The target is a peptidylprolyl isomerase from Betaproteobacteria: MKIDDDALVSIDVSMSDAQDNLLEKTDAPLTYLHGHGDIFSRIEEELRGKEAGAQVRVQLEPEEAFGDYDPELITLVAVDDLGEGVAVGMKVDGASVGASEGVHTVTDIAEGMAVLDGNHPLAGSALRFEVTVIEVRAATDEEIEAADAVALPDFVRVVEPISRTLH

The starting binder is a nanobody, numbered sequentially along its chain: QVQLVQSGGGLVQAGGSLRLSCAASVRIGPNYAMGWYRQAPGKQRELVADIYGLFLKRYADSGKGRFTISRDNAKNTVYLQMNRLKPEDTAVYYCHALRLGRGRPAAWGQGTQVTVSS

In silico complex, binder last:
Amino acid sequence: MKIDDDALVSIDVSMSDAQDNLLEKTDAPLTYLHGHGDIFSRIEEELRGKEAGAQVRVQLEPEEAFGDYDPELITLVAVDDLGEGVAVGMKVDGASVGASEGVHTVTDIAEGMAVLDGNHPLAGSALRFEVTVIEVRAATDEEIEAADAVALPDFVRVVEPISRTLH
Amino acid sequence: QVQLVQSGGGLVQAGGSLRLSCAASVRIGPNYAMGWYRQAPGKQRELVADIYGLFLKRYADSGKGRFTISRDNAKNTVYLQMNRLKPEDTAVYYCHALRLGRGRPAAWGQGTQVTVSS
């Protein structure tokens, strides 16, 4: 069966940096519903029309993956605001200390101040994906309805673009 | 807006286990970080664990080796399995989803109390 919208696709994935150093790989196949934004769109496009046993390699630029590195996610905070045991490598909730949303890592401590970095660890990285298609089947109507039935508040039920912005 | 519905939690004796669940109101794509924070009384809210993209996992040192985060993509649900619980793990646990990139919209679950008695 060829991969198209509403196919349930099982894949093995390896993710490497631009120098082919392995960063992560799946331990067991991941299953996703094609055409619903479950995986990065560039990988979804490369898998369209493929069958079980196909292998594709895709390089994603930062803006296609975890985004460009953003220097505005660097925040300076007083060490006293971080509580006890502050050290480089410590992970804090940025919103709780007046920084942006998300996990921040302490990258430096000097003169009573800590530098917090809120970037994703892979922000600014080009990433290479090697994907092997393990299985392809059509999703049942129940499986498609379950995927679409994830509840939204009533006032947003008619706004389909919300699901499309999850990419 | 993404809405997060938590379940699990409660009272458990030290050494026990709990499993927390968090379901998202919409399908969560690979550009979301989704996971768990906790806040004990008088403490800052801290990361417990999260999943980025397809399968990238992060754990705070306090629960490393005892806690396991997992994701069921078909159910749009993230789970936190907490084993060998200690009184120090007593806190309100919050599910969190953050869309990475521009704007960085976030959603929080309602919170669930985990209490570990000695």

Every structure and binding outcome here is computed rather than measured.

How do aspartate in place of binder Gly29 and tyrosine in place of Phe55 rate: helpful, harmful or neutral?

Prediction: Harmful, so the starting design remains the reference, the best design so far, on which each mutant is built. In CDR2, Phe55 lies against target Val13, Glu24, Lys25 and Thr26; tyrosine keeps only Thr26, and the binder shifts. Position 29 in CDR1 only grazes the target either way. The added hydroxyl may fit poorly, but this pair cannot assign blame.

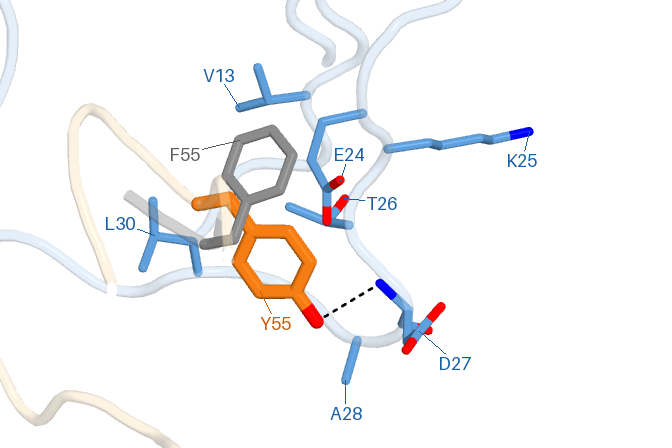
Tyrosine in place of Phe55 near target Val13 and Thr26, with the old side chain gray, the new one orange and target residues blue. Here and below, any dashes link polar atoms that lie close in one sampled model; the text counts only contacts that most of the models share.

With aspartate in place of Pro105, does the binder hold the target any differently?

Prediction: Not really, and the reference stays. Neither residue makes a lasting contact from this CDR3 position. The binder resettles, gaining framework contacts while its His96 loses a hydrogen bond to target Glu101.

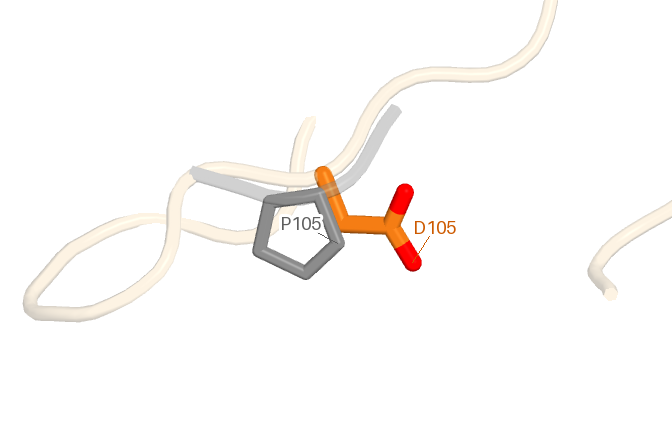
Aspartate in place of Pro105, with no target residue close enough to draw.

Are tyrosine in place of Leu100 and valine in place of Arg104 likely to harm binding?

Prediction: No, they are likely neutral, and neither is kept. In CDR3, tyrosine preserves leucine's contact with target His120. Valine gives up arginine's contact with target Leu73 and its hydrogen bonds to the Glu101 and Gly118 backbone. New framework contacts in a shifted pose may compensate.

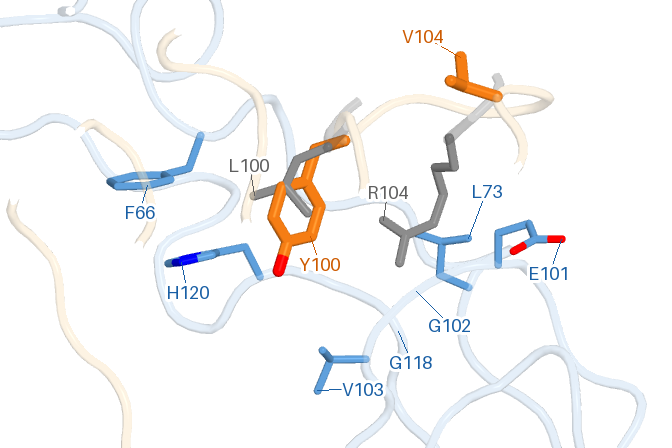
Tyrosine in place of Leu100 and valine in place of Arg104, near target Leu73, Glu101 and His120.

Is the mutant with isoleucine in place of Leu56 worth synthesizing for tighter binding?

Prediction: Yes, likely so, and it becomes the reference. Both side chains reach from CDR2 to target Met15, Glu24 and Phe66. The contacts do not explain the gain, though isoleucine's branching may suit this largely hydrophobic patch.

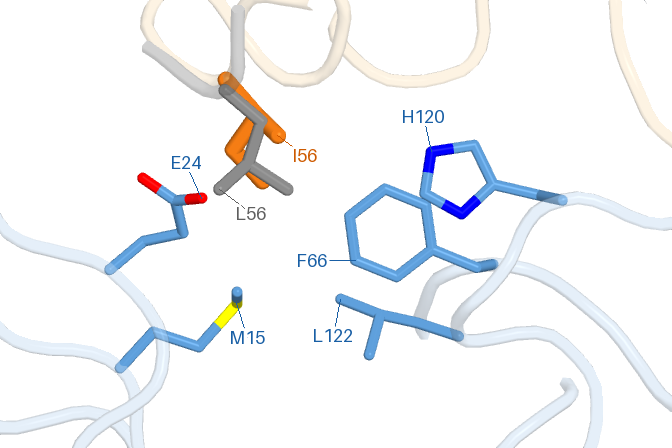
Isoleucine in place of Leu56, near target Met15, Glu24 and Phe66.

Do tyrosine in place of Arg58 and glycine in place of Ala106 affect binding?

Prediction: They seem to: binding weakens, and both are dropped. In CDR2, Arg58 touches target Lys91 and Val103, whereas tyrosine keeps only Lys91. In CDR3, glycine loses most of alanine's contact with target Glu101. The binder also shifts, and either change could be responsible.

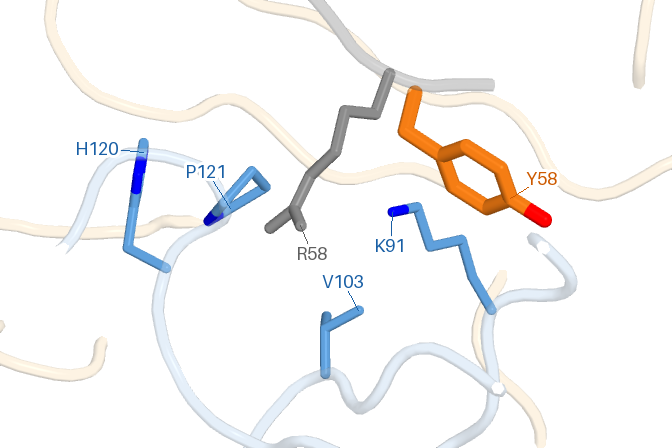
Tyrosine in place of Arg58, near target Lys91 and Val103.

Does leucine in place of Asp50 weaken or strengthen binding?

Prediction: It weakens binding greatly, so Asp50 stays. Leucine presses against target Val103, which this CDR2 aspartate only brushes. Binder Arg58 then leaves Val103 and forms a salt bridge with target Glu24, while binder Gln44 loses a hydrogen bond to target Asp81. The added packing may come at the cost of disturbing other contacts.

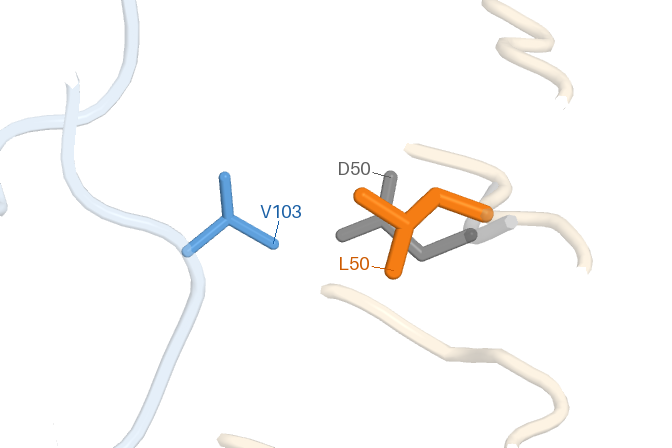
Leucine in place of Asp50, beside target Val103.

Does serine in place of Leu98 help, hurt or make no difference?

Prediction: It makes little difference and is not kept. The smaller CDR3 side chain loses leucine's contact with target Glu101. Other contacts trade off, with binder Leu47 gaining a backbone hydrogen bond to target Lys91 and binder Arg45 losing its salt bridge to target Asp93.

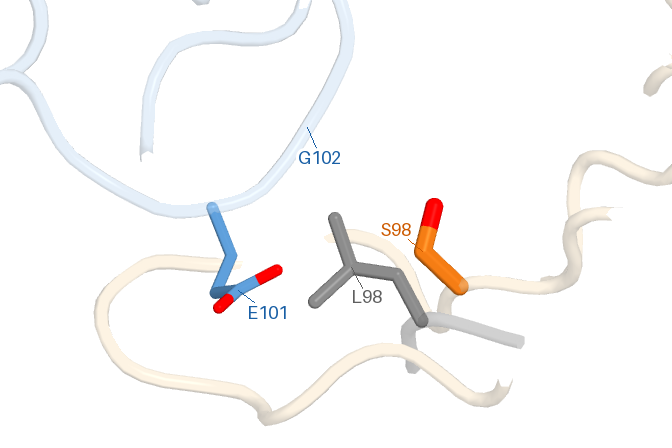
Serine in place of Leu98, near target Glu101 and Gly102.

If we put aspartate in place of Ile56 and glycine in place of Ala106, does the binder's hold change?

Prediction: Yes, it loses hold badly, and the reference stands. Ile56 meets target Met15, Glu24 and Phe66, and binder Ala106 meets target Glu101, but the mutant cannot be placed reliably. A carboxylate plausibly fits poorly between hydrophobic groups and a glutamate, although glycine may contribute.

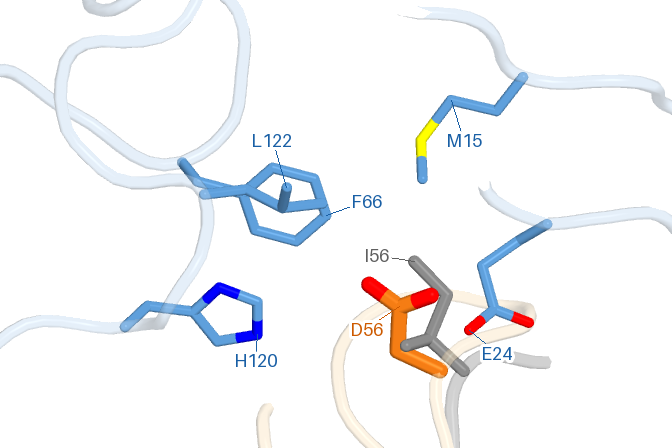
Aspartate in place of Ile56, laid onto the earlier pose near target Met15, Glu24 and Phe66.

Are alanine in place of Pro30 and aspartate in place of Asn31 likely to be harmful?

Prediction: No, they are likely beneficial, and both join the reference. In CDR1, Ala30 retains proline's packing against target Ile39 and Phe40 and adds backbone hydrogen bonds with target Gly37 and Asp38. Alanine has the backbone NH that proline lacks, which may permit this pairing. Position 31 makes no steady contact before or after, but neither change is tested alone.

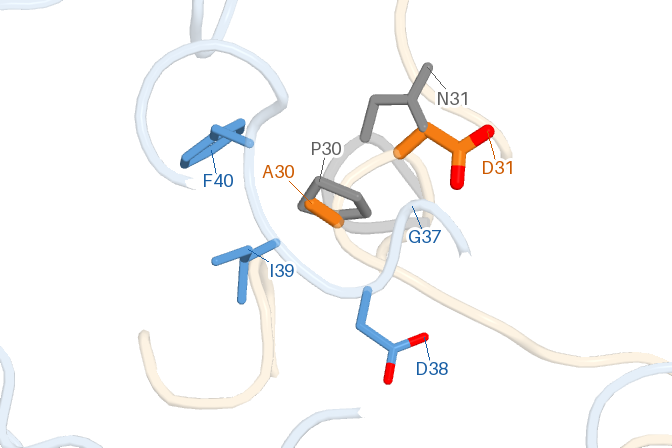
Alanine in place of Pro30 and aspartate in place of Asn31, near target Gly37 through Phe40.

For tighter binding, is it worth making the mutant with phenylalanine in place of Arg27 and histidine in place of Ile56?

Prediction: No, it probably binds far worse, and it is discarded. In CDR1, Arg27 forms a salt bridge with target Asp38 and touches Leu33 and Ala147; binder Ile56 rests on target Met15 and Phe66. No dependable pose emerges for the mutant. Losing the charge pair, adding polarity at 56, or both could explain the drop.

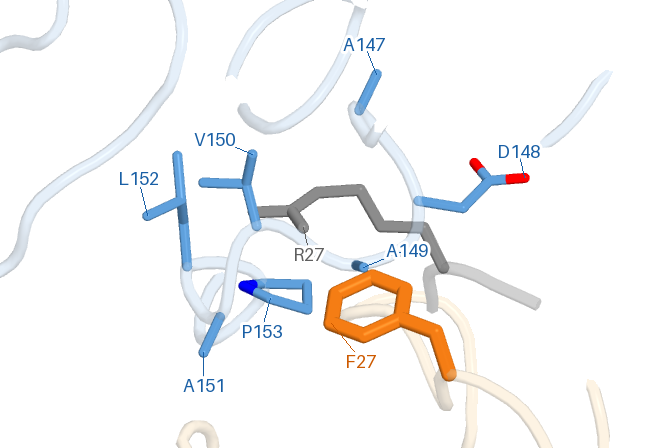
Phenylalanine in place of Arg27, near target Ala147 through Pro153.

Does lysine in place of Ile56 affect how the binder binds?

Prediction: It seems to: binding weakens sharply, so isoleucine stays. Where Ile56 sits against target Met15 and Phe66, lysine yields no convincing complex. Together with the aspartate mutant, this suggests that the patch rejects charge of either sign.

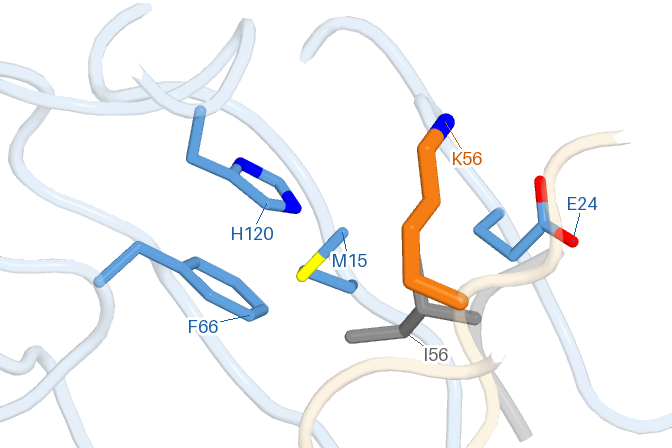
Lysine in place of Ile56, near target Met15, Glu24 and Phe66.

Do aspartate in place of Phe55 and phenylalanine in place of Leu98 weaken or strengthen binding?

Prediction: They weaken it greatly, and neither is kept. Phe55 contacts target Val13, Glu24, Lys25, Thr26 and Phe129, whereas aspartate reaches only target Leu30 in a shifted pose. Binder position 98 loses contact with target Glu101. Stripping the ring from a partly hydrophobic site is a plausible cause, though it is not isolated here.

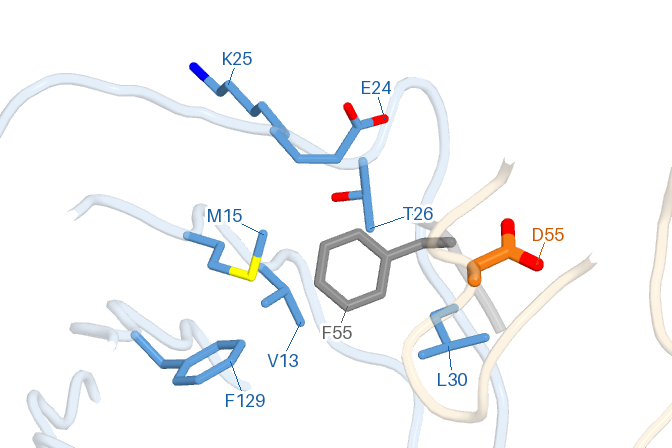
Aspartate in place of Phe55, near target Val13, Leu30 and Phe129.

How does tyrosine in place of Phe55 rate on its own: helpful, harmful or neutral?

Prediction: Very harmful, so the reference keeps Phe55. Tyrosine also trades phenylalanine's contacts for target Leu30 alone. The binder shifts, and its Ala30 loses a backbone hydrogen bond to target Asp38. Only a hydroxyl has been added, so the site apparently tolerates little extra polarity or length.

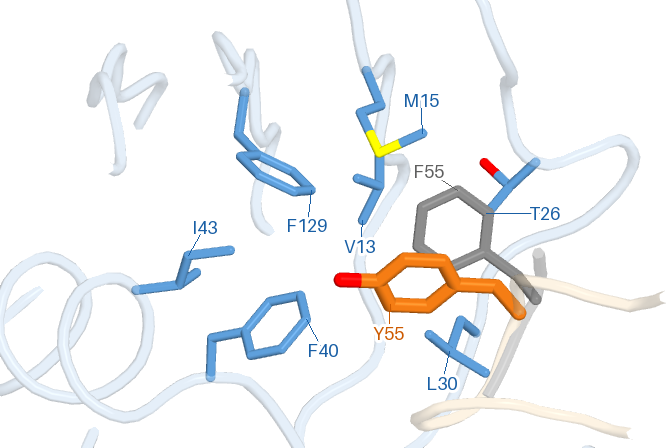
Tyrosine in place of Phe55, near target Val13, Leu30 and Phe129.

With glutamate in place of Leu54 and serine in place of Arg58, does the binder hold on any differently?

Prediction: Yes, its hold is far weaker, and the reference stands. In CDR2, Leu54 lies against target Leu30 and Asp38, and binder Arg58 against target Lys91 and Val103. The mutant's placement is uncertain. Glutamate may repel target Asp38, and serine may be too short to replace arginine's packing.

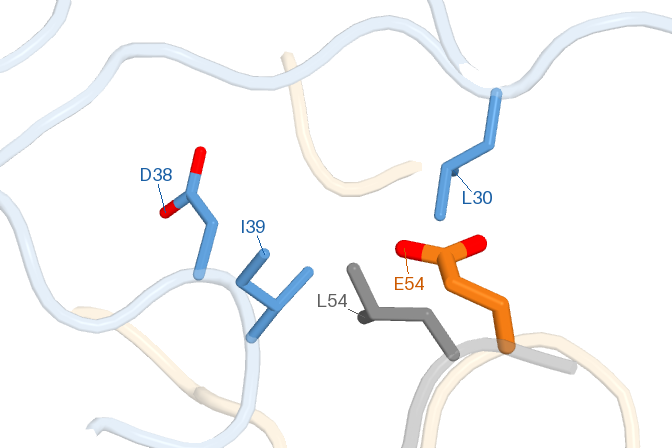
Glutamate in place of Leu54, near target Leu30, Asp38 and Ile39.

Are methionine in place of Leu100 and arginine in place of Gly101 likely to harm binding?

Prediction: No, they likely help, and this mutant becomes the reference. In CDR3, Leu100 touches target Phe66, whereas methionine meets target His120. Arginine donates a hydrogen bond to the backbone of target Glu63, where glycine made no steady contact. Its reach and charge may suit this acidic stretch, but the gain belongs to the pair.

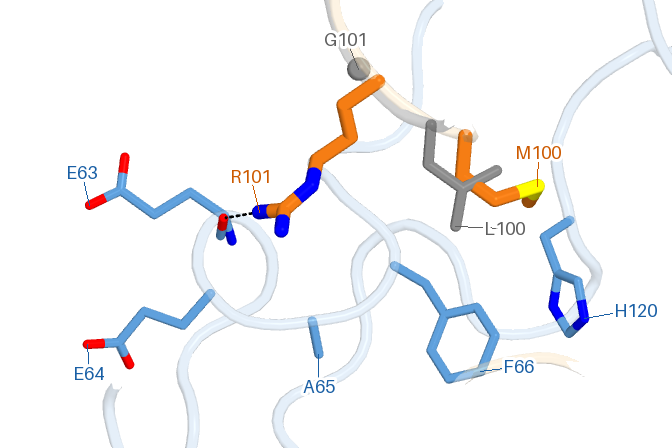
Methionine in place of Leu100 and arginine in place of Gly101, near target Glu63, Phe66 and His120.

Is the mutant with arginine in place of Gly103 and aspartate in place of Pro105 worth synthesizing for tighter binding?

Prediction: Yes, probably, and both CDR3 changes enter the reference. Unlike glycine, Arg103 engages the target, lying against Leu73 and hydrogen bonding to the backbone of Glu101 and Gly118. Binder position 105 still makes no lasting contact. Aspartate there was neutral alone in the starting design, which points to arginine as the likelier cause.

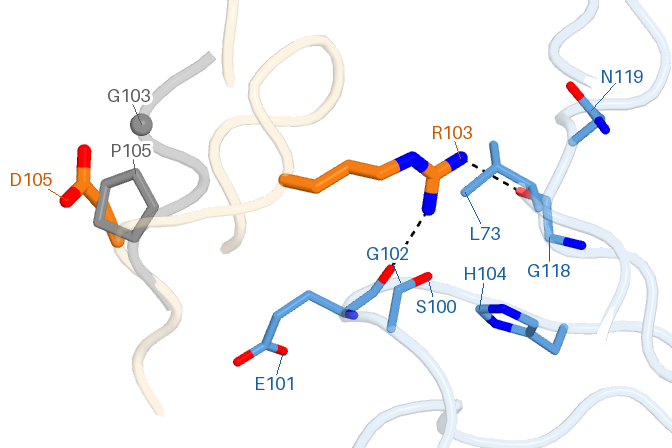
Arginine in place of Gly103 and aspartate in place of Pro105, with the old binder laid onto the new pose near target Leu73, Glu101 and Gly118.

Does alanine in place of Gly53 affect binding?

Prediction: It doesn't appear to, so glycine stays. The added methyl in CDR2 turns a glancing contact with target Phe40 into real packing. Binder Met100 meanwhile loses target Phe66 and His120, perhaps cancelling any benefit.

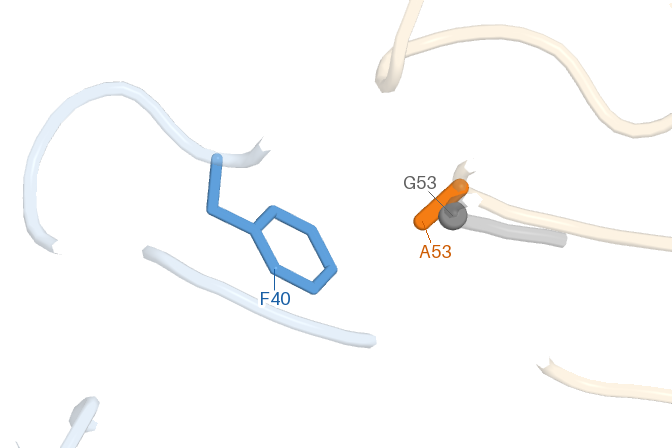
Alanine in place of Gly53, beside target Phe40.

Do alanine in place of Gly53 and phenylalanine in place of Leu98 together weaken or strengthen binding?

Prediction: Neither; binding is steady and the reference unchanged. Alanine again meets target Phe40, and phenylalanine adds target Gly102 to leucine's contact with Glu101, while binder Met100 loses target Phe66. Tolerance of Phe98 here suggests that Asp55 caused the large loss when those two were paired.

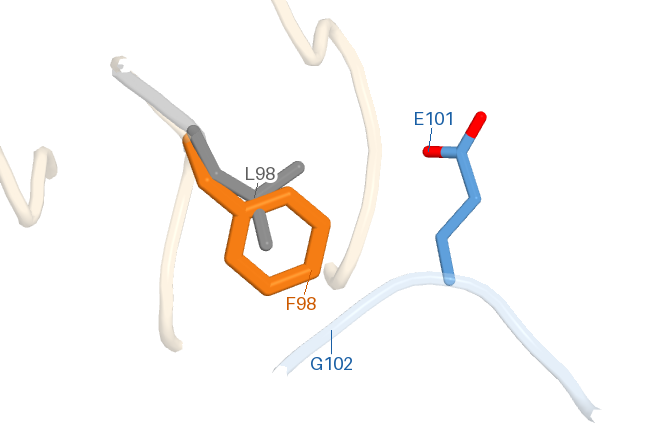
Phenylalanine in place of Leu98, near target Glu101 and Gly102.

The best design overall carries Ala30, Asp31, Ile56, Met100, Arg101, Arg103 and Asp105. Its interface is confidently modelled, and it is predicted to bind far better than the starting design.

Its sequence is: QVQLVQSGGGLVQAGGSLRLSCAASVRIGADYAMGWYRQAPGKQRELVADIYGLFIKRYADSGKGRFTISRDNAKNTVYLQMNRLKPEDTAVYYCHALRMRRRRDAAWGQGTQVTVSS

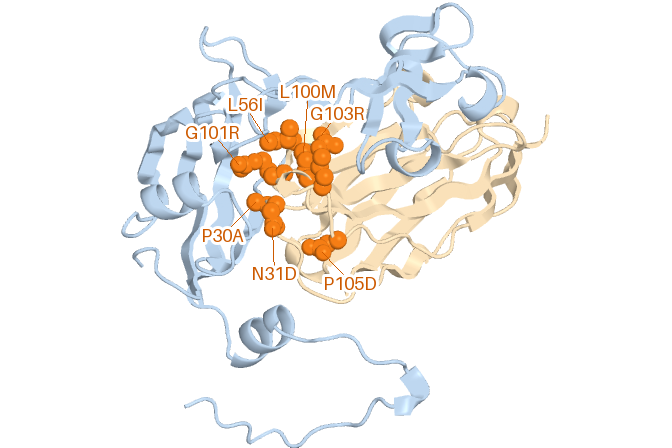
The whole final complex, with the target pale blue, the binder pale orange and side chains that differ from the start as orange spheres.

Against this target, the predictions favor a hydrophobic core in CDR2: phenylalanine at binder position 55 against target Val13, Met15 and Phe129, and isoleucine at 56 against target Met15, Phe40 and Phe66. In CDR1, the favored design pairs the backbone of Ala30 with target Gly37 and Asp38 and retains the salt bridge from binder Arg27 to target Asp38. In CDR3, it places methionine at 100 against target Phe66 and His120, with arginines at 101 and 103 reaching the target backbone at Glu63, Glu101 and Gly118. Several of these preferences rest on paired changes. Binder framework residues 42 to 47 extend the interface, while positions 98 and 105 appear more tolerant.

The predictions disfavor a hydroxyl or acid at binder position 55, charge at 56 and leucine at 50, and, less certainly, replacing binder Arg27, Leu54 or Arg58. Extra packing alone, as at 53 and 98, brings no expected gain.